Reading a minibinder interface through its mutants

The target is GXZ75_09325, a UPF0102 family protein from Clostridia, and the sequence shown may be one domain of it. The binding site is a helical surface flanked by loops.

Target sequence: MTFTRLATGKKGEDEAVKELLRRGYHIITRNYRCRFGEIDIIGEKNHQLVFIEVKTRTTLAFGLPQENVNYRKQTKIRRVAQMYLVETRQFHRDISFCVVAVQLNREGKIINIEVIEEAF

Starting 65-residue minibinder: NLEEEAEALRERFKGFSPRERRNFRELVDGFVEMIKEAARAGEPEFAREMIEKLRDALDLIEAAQ

The predicted pose of the binder on its target:
Amino acid sequence: MTFTRLATGKKGEDEAVKELLRRGYHIITRNYRCRFGEIDIIGEKNHQLVFIEVKTRTTLAFGLPQENVNYRKQTKIRRVAQMYLVETRQFHRDISFCVVAVQLNREGKIINIEVIEEAF
Amino acid sequence: NLEEEAEALRERFKGFSPRERRNFRELVDGFVEMIKEAARAGEPEFAREMIEKLRDALDLIEAAQ
Repeated sequence: MTFTRLATGKKGEDEAVKELLRRGYHIITRNYRCRFGEIDIIGEKNHQLVFIEVKTRTTLAFGLPQENVNYRKQTKIRRVAQMYLVETRQFHRDISFCVVAVQLNREGKIINIEVIEEAF
Repeated sequence: NLEEEAEALRERFKGFSPRERRNFRELVDGFVEMIKEAARAGEPEFAREMIEKLRDALDLIEAAQ
């Protein structure tokens, strides 16, 4: 179970990167970590720094793929982004937060990818 | 103490221009709270690192005006 979940998360993140590239994003770094948490992908589009959370699910037996990021998680992502901006001295830049929802079937094939720009 | 040092940086920021305060208030407020949390968690070396990073950021913002 744990190994399968890690492989699924890695697959979902890889697929998210491919989709972001198709949409004109440039990928700056992946898995940026600091003491307050982690950001899955940091990218750039239209001169804007974009902090990106990837949500991967293998099935949706109970409904549509809808990826809400709760307030506590949003706060953590904002804190990590602030650390990144200060550490890289990019605090003058325009920023946004994006969610990429990736749905895989049980065989690991892509069923759907949704990119929610300015998600919070 | 470390929390007082963090608040001193917030107080310094209040002297910045209205445009700078509008543009960076969220960053400064967020960083000050993170420093206080680190200090309260018994992590003085990390809190001090963050104080230095915030001070450096304020220096850069001030120099850029």

The target's helical surface presents Arg78, Arg79, Gln82, Met83, Val86 and Glu87, while its loops supply Arg35, Phe36, Arg89, Phe91 and His92. The binder faces them with its second and third helices and the connecting loop. All structures and binding effects here come from computation, not from measurement. Every substitution is in the binder, and each mutant is compared with the parent, meaning the best design so far.

1. Q: What happens when glycine 30 goes to valine and glutamate 33 to aspartate, both in helix 2? A: Predicted binding is improved, and this mutant becomes the parent. Gly30 only grazes target Gln82, whereas valine rests against both it and Arg79. Asp33 just reaches that arginine, and binder Glu26 trades a backbone hydrogen bond to target Gln82 for a salt bridge with Arg78. The added nonpolar surface may help, but neither substitution is tested alone.

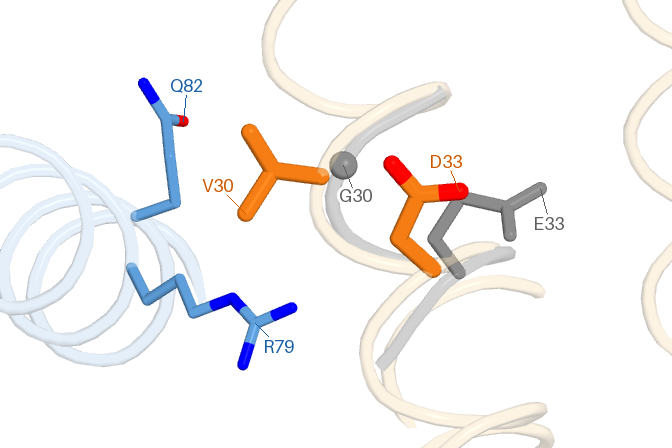
Glycine 30 to valine and glutamate 33 to aspartate near target Arg79 and Gln82, with old side chains gray, new ones orange and target residues blue. Each close-up shows one of several predicted models, with close polar atoms joined by dashes; the description keeps to bonds found in a majority of the models.

2. Q: How about phenylalanine 31 to tryptophan in helix 2, with lysine 53 to arginine in helix 3? A: Computed binding goes down sharply. Tryptophan keeps phenylalanine's contacts with target Met83 and Val86 and hydrogen-bonds to the Gln82 backbone. Arginine preserves the salt bridge to target Glu87 but loses lysine's packing against it and Met83. Either larger side chain may fit poorly.

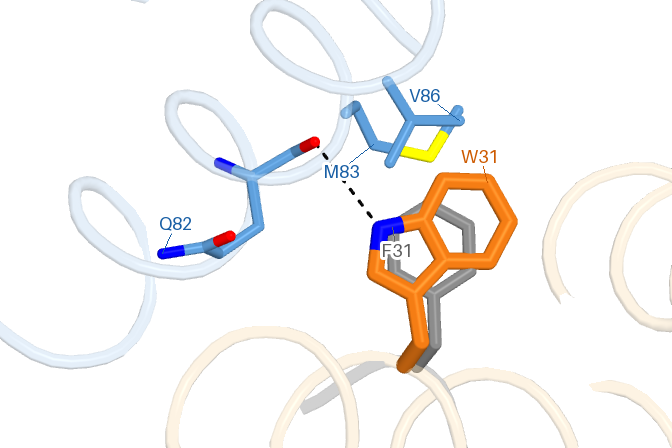
Phenylalanine 31 to tryptophan beside target Gln82, Met83 and Val86.

3. Q: What follows from glutamate 37 to lysine in helix 2 and leucine 60 to isoleucine in helix 3? A: The mutant ranks far worse. Glu37 forms a salt bridge with target Arg79, and lysine puts a positive charge beside that arginine instead. Ile60 retains leucine's contacts with target Arg89 and Phe91, so repulsion is the likelier cause, though binder Lys53 also loses its salt bridge.

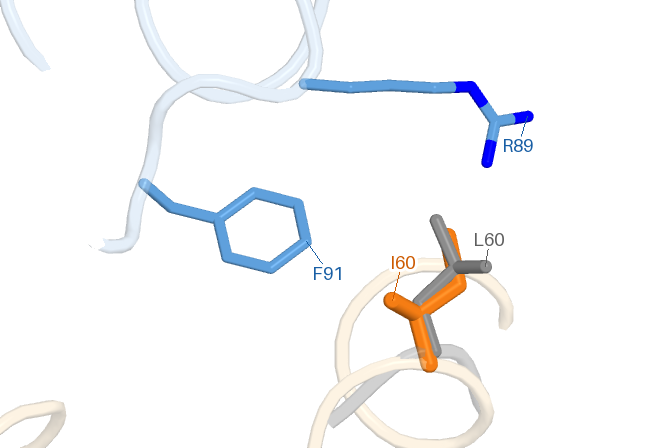
Leucine 60 to isoleucine beside target Arg89 and Phe91.

4. Q: Suppose we change phenylalanine 31 to leucine and lysine 53 to asparagine? A: By the model, this mutant is much less likely to bind. Neither new residue can be placed reliably, so only the parent offers clues. Leucine has less surface than the ring lying across target Gln82, Met83 and Val86, and neutral asparagine cannot form a salt bridge with Glu87.

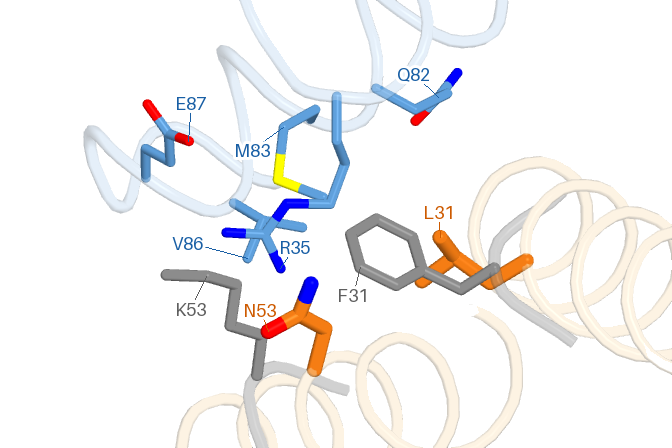
Phenylalanine 31 to leucine and lysine 53 to asparagine, with target Gln82, Met83, Val86 and Glu87.

5. Q: What comes of aspartate 33 to alanine and, in the loop, glutamate 43 to alanine? A: Predicted binding is reduced. Position 33 only brushes target Arg79 either way, but Ala43 gives up a salt bridge with target Arg35. That lost pairing is a plausible cause, as is removing two negative charges near an arginine-rich surface.

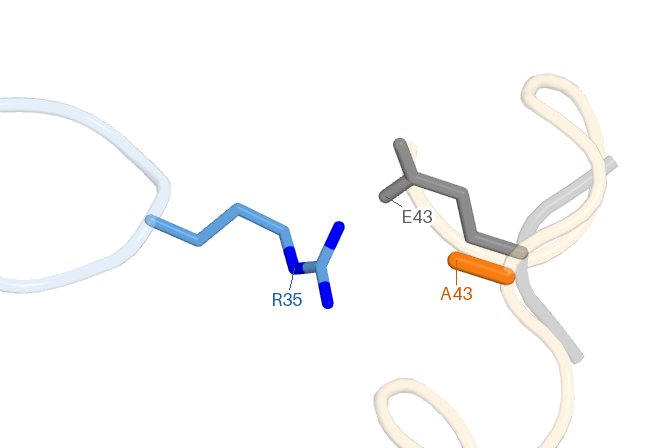
Glutamate 43 to alanine beside target Arg35.

6. Q: How does the binder respond to leucine 27 to threonine in helix 2 and alanine 57 to asparagine in helix 3? A: It ranks much worse. Thr27 hydrogen-bonds to target Gln82 but loses leucine's contact with Val86. Asn57 bonds to the target's Val86 backbone, while binder Leu60 loses touch with Phe91. Both substitutions bring polar groups onto a hydrophobic patch, and the new bonds probably do not repay the cost of shedding water.

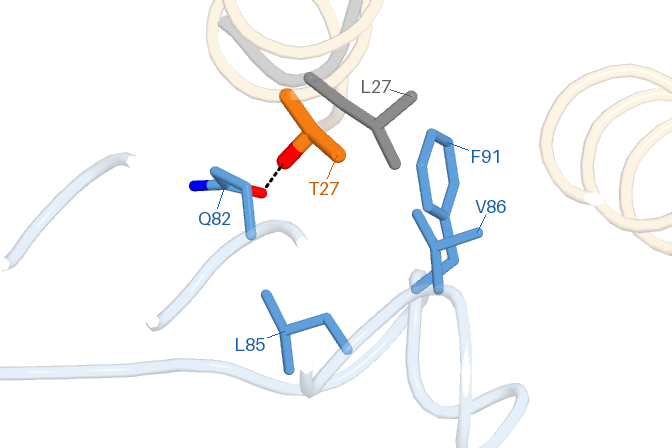
Leucine 27 to threonine near target Gln82, Val86 and Phe91.

7. Q: What about glutamate 26 to glutamine in helix 2, paired with lysine 53 to arginine? A: Computed binding drops steeply. Neutral Gln26 loses the salt bridge to target Arg78 and merely skims it. Arg53 again pairs with target Glu87 without lysine's packing. Arginine here now features in two large losses, which casts suspicion on it without isolating it.

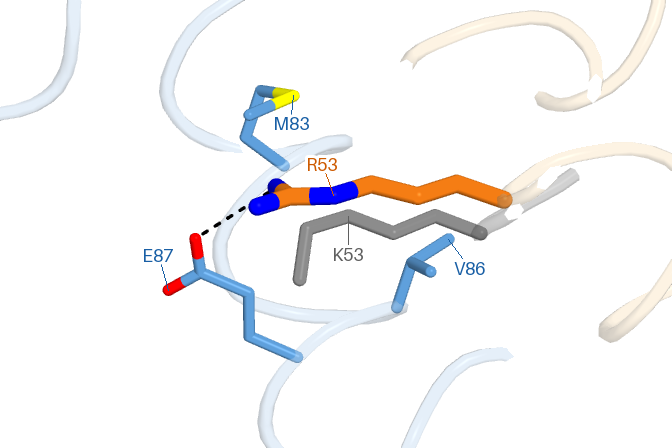
Lysine 53 to arginine near target Met83, Val86 and Glu87.

8. Q: What results from asparagine 23 to arginine in helix 2 and phenylalanine 46 to tyrosine in helix 3? A: This mutant ranks better and is the new parent. Asn23 has no lasting target contact, but the longer arginine lies against target His92 and hydrogen-bonds to its backbone. Tyr46 keeps the ring contacts with target Arg35 and Phe36 and adds Met83, while binder Glu37 gains a salt bridge to Arg35. Either end of the interface could supply the gain.

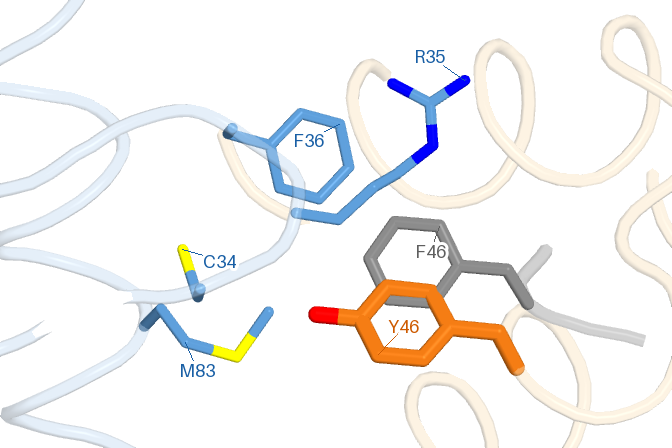
Phenylalanine 46 to tyrosine beside target Arg35, Phe36 and Met83.

9. Q: What does alanine 57 to histidine do alone? A: Predicted binding is greatly reduced. Alanine touches only target Phe91, while histidine also reaches Val86 and Arg89. However, binder Leu27 loses target Phe91, and binder Phe24 loses His92. The bulkier, more polar ring seems to disturb its neighbours' fit, so extra contacts need not help.

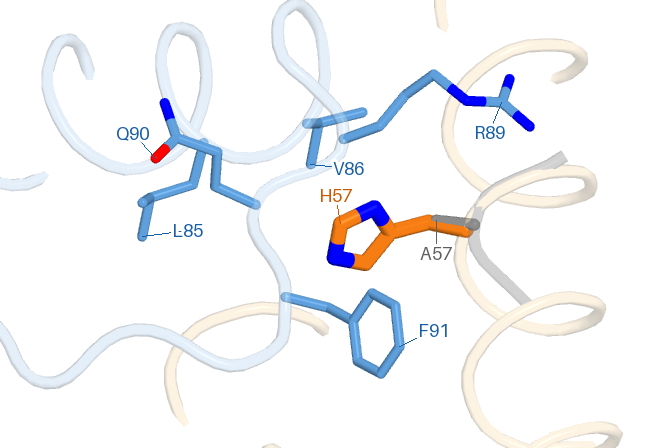
Alanine 57 to histidine among target Val86, Arg89 and Phe91.

10. Q: And aspartate 33 to glutamate with methionine 34 to aspartate, both in helix 2? A: The mutant is far less likely to bind, by the model. Position 33 stays clear of the target. Asp34 gains a salt bridge to target Arg35, but loses methionine's contact with Arg79, and binder Glu37 loses its own bridge to Arg35. A short, charged side chain probably suits the space beside target Phe36 poorly.

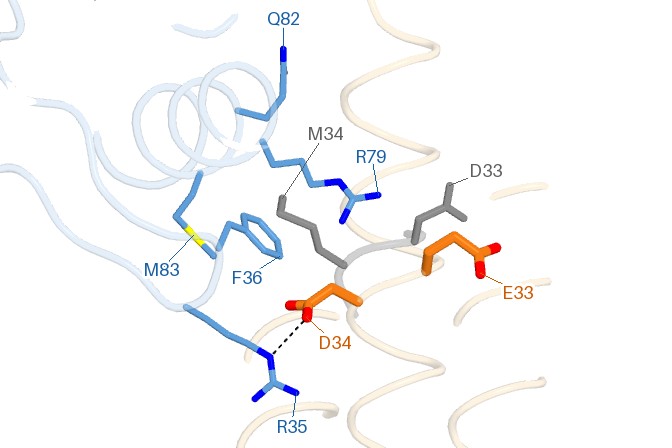
Methionine 34 to aspartate and aspartate 33 to glutamate, near target Arg35, Phe36 and Arg79.

11. Q: What does methionine 34 to phenylalanine do alone? A: Computed binding goes up, and Phe34 is carried forward into the parent. The ring keeps methionine's contacts with target Phe36 and Arg79 and adds Met83. Its broad, rigid surface apparently fills this space well, even though binder Met50 loses contact with target Phe36.

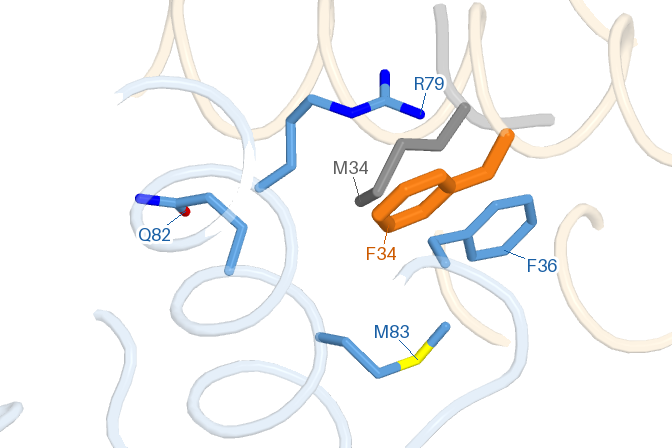
Methionine 34 to phenylalanine among target Phe36, Arg79 and Met83.

12. Q: How do aspartate 56 to asparagine and leucine 60 to glutamine, both in helix 3, play out? A: Predicted binding is essentially unchanged, so the parent stays. Asn56 drops the salt bridge to target Arg89, and Gln60 leaves that arginine while still touching Phe91. Contacts with target Arg89 therefore seem to contribute little.

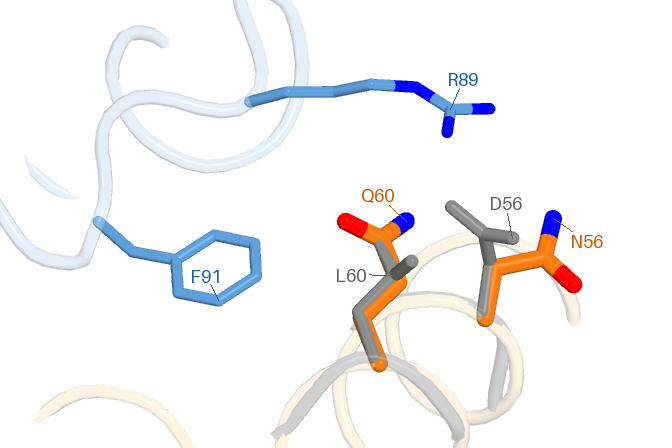
Aspartate 56 to asparagine and leucine 60 to glutamine beside target Arg89 and Phe91.

13. Q: What if we make leucine 27 to glutamate and valine 30 to threonine? A: The ranking is far worse, and the model gives no dependable placement for either residue. In the parent, Leu27 lies against target Val86 and Phe91, where a charge would probably be costly. Threonine also replaces a methyl group with a hydroxyl next to target Arg79 and Gln82.

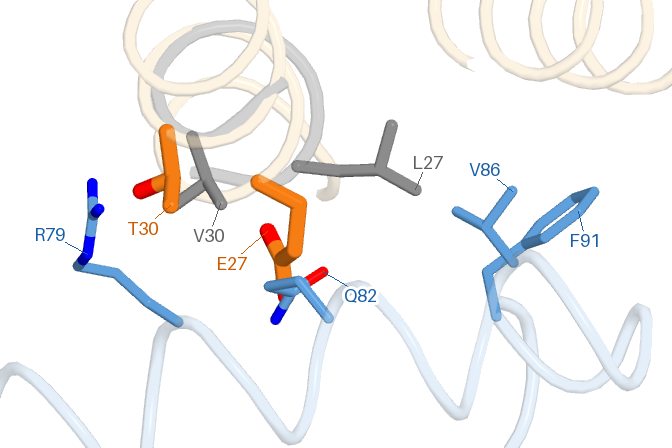
Leucine 27 to glutamate and valine 30 to threonine, laid onto the parent's pose near target Arg79, Gln82, Val86 and Phe91.

14. Q: What is the effect of valine 30 to serine alone? A: Computed binding falls a long way. Serine still meets target Gln82 but no longer reaches Arg79. It may be unfavorable to tuck a hydroxyl against the target here in place of a nonpolar group.

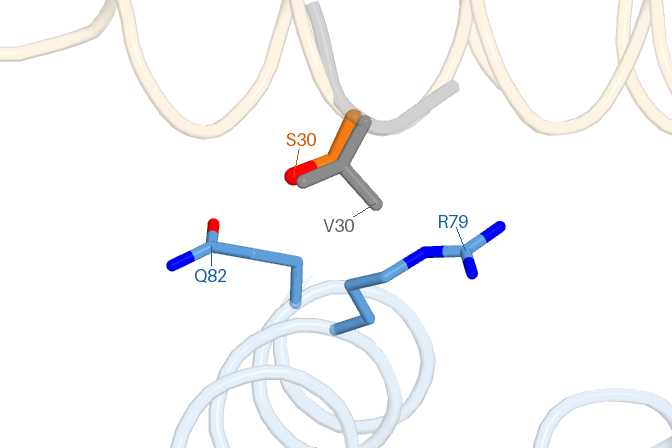
Valine 30 to serine beside target Arg79 and Gln82.

15. Q: Where do aspartate 33 to glutamate and tyrosine 46 to phenylalanine lead? A: The mutant ranks about level with the parent, which is kept. Either acid at 33 only grazes target Arg79, and either ring at 46 rests on target Arg35 and Phe36. The tyrosine hydroxyl looks dispensable, which hints that Arg23 matters more in mutant 8.

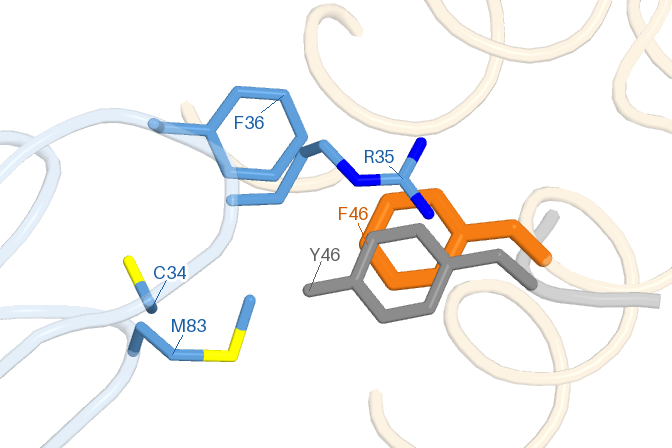
Tyrosine 46 to phenylalanine beside target Arg35 and Phe36.

16. Q: What does phenylalanine 34 to valine do alone? A: By the model, binding becomes much less likely. Valine keeps target Phe36 but loses Arg79 and Met83. Being hydrophobic is evidently not enough, and this position appears to need reach as well.

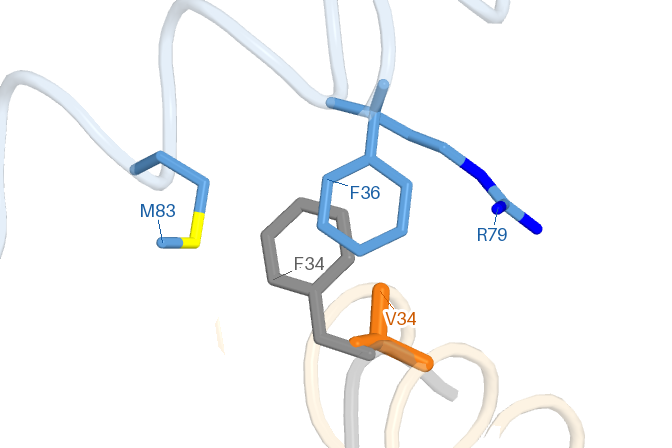
Phenylalanine 34 to valine with target Phe36, Arg79 and Met83.

17. Q: How about phenylalanine 31 to tyrosine with phenylalanine 34 to leucine? A: Predicted binding is sharply reduced. Tyr31 keeps target Met83 and Val86 but loses Gln82, while Leu34 keeps target Phe36 and Met83 but loses Arg79. Binder Met50 also leaves target Met83. The centre of the interface seems to loosen, though the blame cannot be divided.

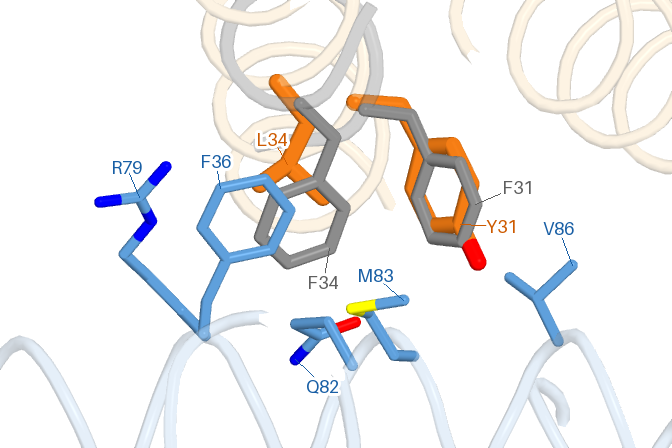
Phenylalanine 31 to tyrosine and phenylalanine 34 to leucine, with target Phe36, Arg79, Gln82, Met83 and Val86.

18. Q: What follows from glutamate 43 to leucine and lysine 53 to isoleucine? A: The mutant ranks much worse, with the placement of both residues uncertain. In the parent, these positions form salt bridges with target Arg35 and Glu87, respectively. Hydrophobic side chains can make neither, which may explain the drop.

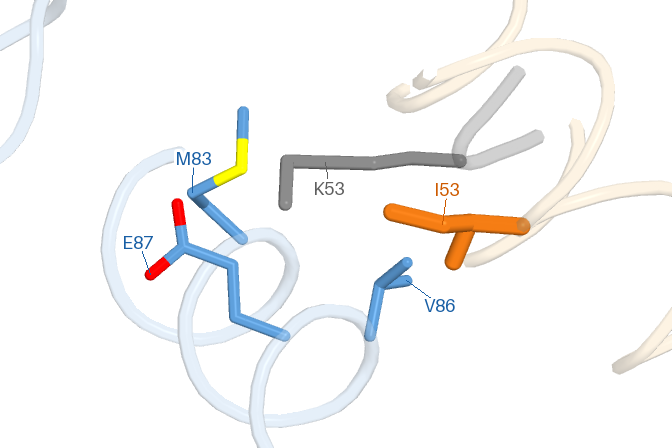
Lysine 53 to isoleucine near target Met83, Val86 and Glu87.

19. Q: What happens with valine 30 to glycine and phenylalanine 34 to methionine, both starting residues? A: Computed binding holds about steady, and the parent stays. Gly30 loses target Arg79, but Met34 touches Phe36, Arg79 and Met83, as the ring does. Binder Glu26 and Leu27 regain their starting contacts with target Gln82, perhaps because glycine leaves room. The contacts do not fully explain the tie, but it suggests that the value of Val30 and Phe34 depends on their neighbours.

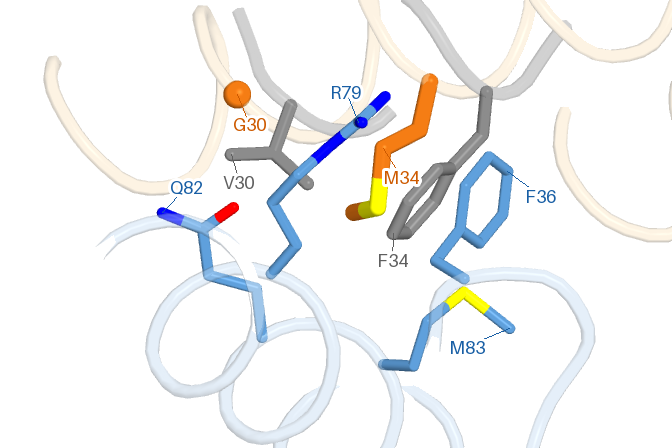
Valine 30 to glycine and phenylalanine 34 to methionine, near target Phe36, Arg79, Gln82 and Met83.

The best design is mutant 11, which carries Arg23, Val30, Asp33, Phe34 and Tyr46. It ranks far better than the start, and its interface is predicted with confidence.

Final sequence: NLEEEAEALRERFKGFSPRERRRFRELVDVFVDFIKEAARAGEPEYAREMIEKLRDALDLIEAAQ

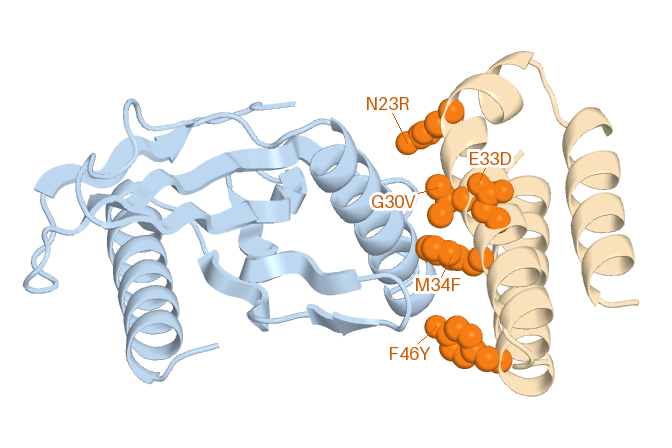
The final complex, with the target pale blue, the binder pale orange and side chains that differ from the start as orange spheres.

The predictions favor a closely fitted nonpolar centre. Binder position 34 needs reach across target Phe36, Arg79 and Met83, which phenylalanine or methionine provides and valine does not. Position 30 does well with valine, or glycine alongside Met34, and poorly with serine. Binder Leu27 and a small Ala57 suit the patch around target Val86 and Phe91. Binder Phe31 is best kept against target Gln82, Met83 and Val86, although its replacements are only tested in pairs.

Around that centre, paired substitutions point to complementary charges: binder Glu37 for target Arg79, Glu43 for Arg35 and Lys53 for Glu87. The predictions also favor designs with binder Arg23 reaching target His92, and accept either phenylalanine or tyrosine at 46 against target Arg35 and Phe36. Binder positions 33, 56 and 60 allow some latitude. The things to avoid are polar or charged groups in the centre, bulk at 57 and a positive charge facing target Arg79.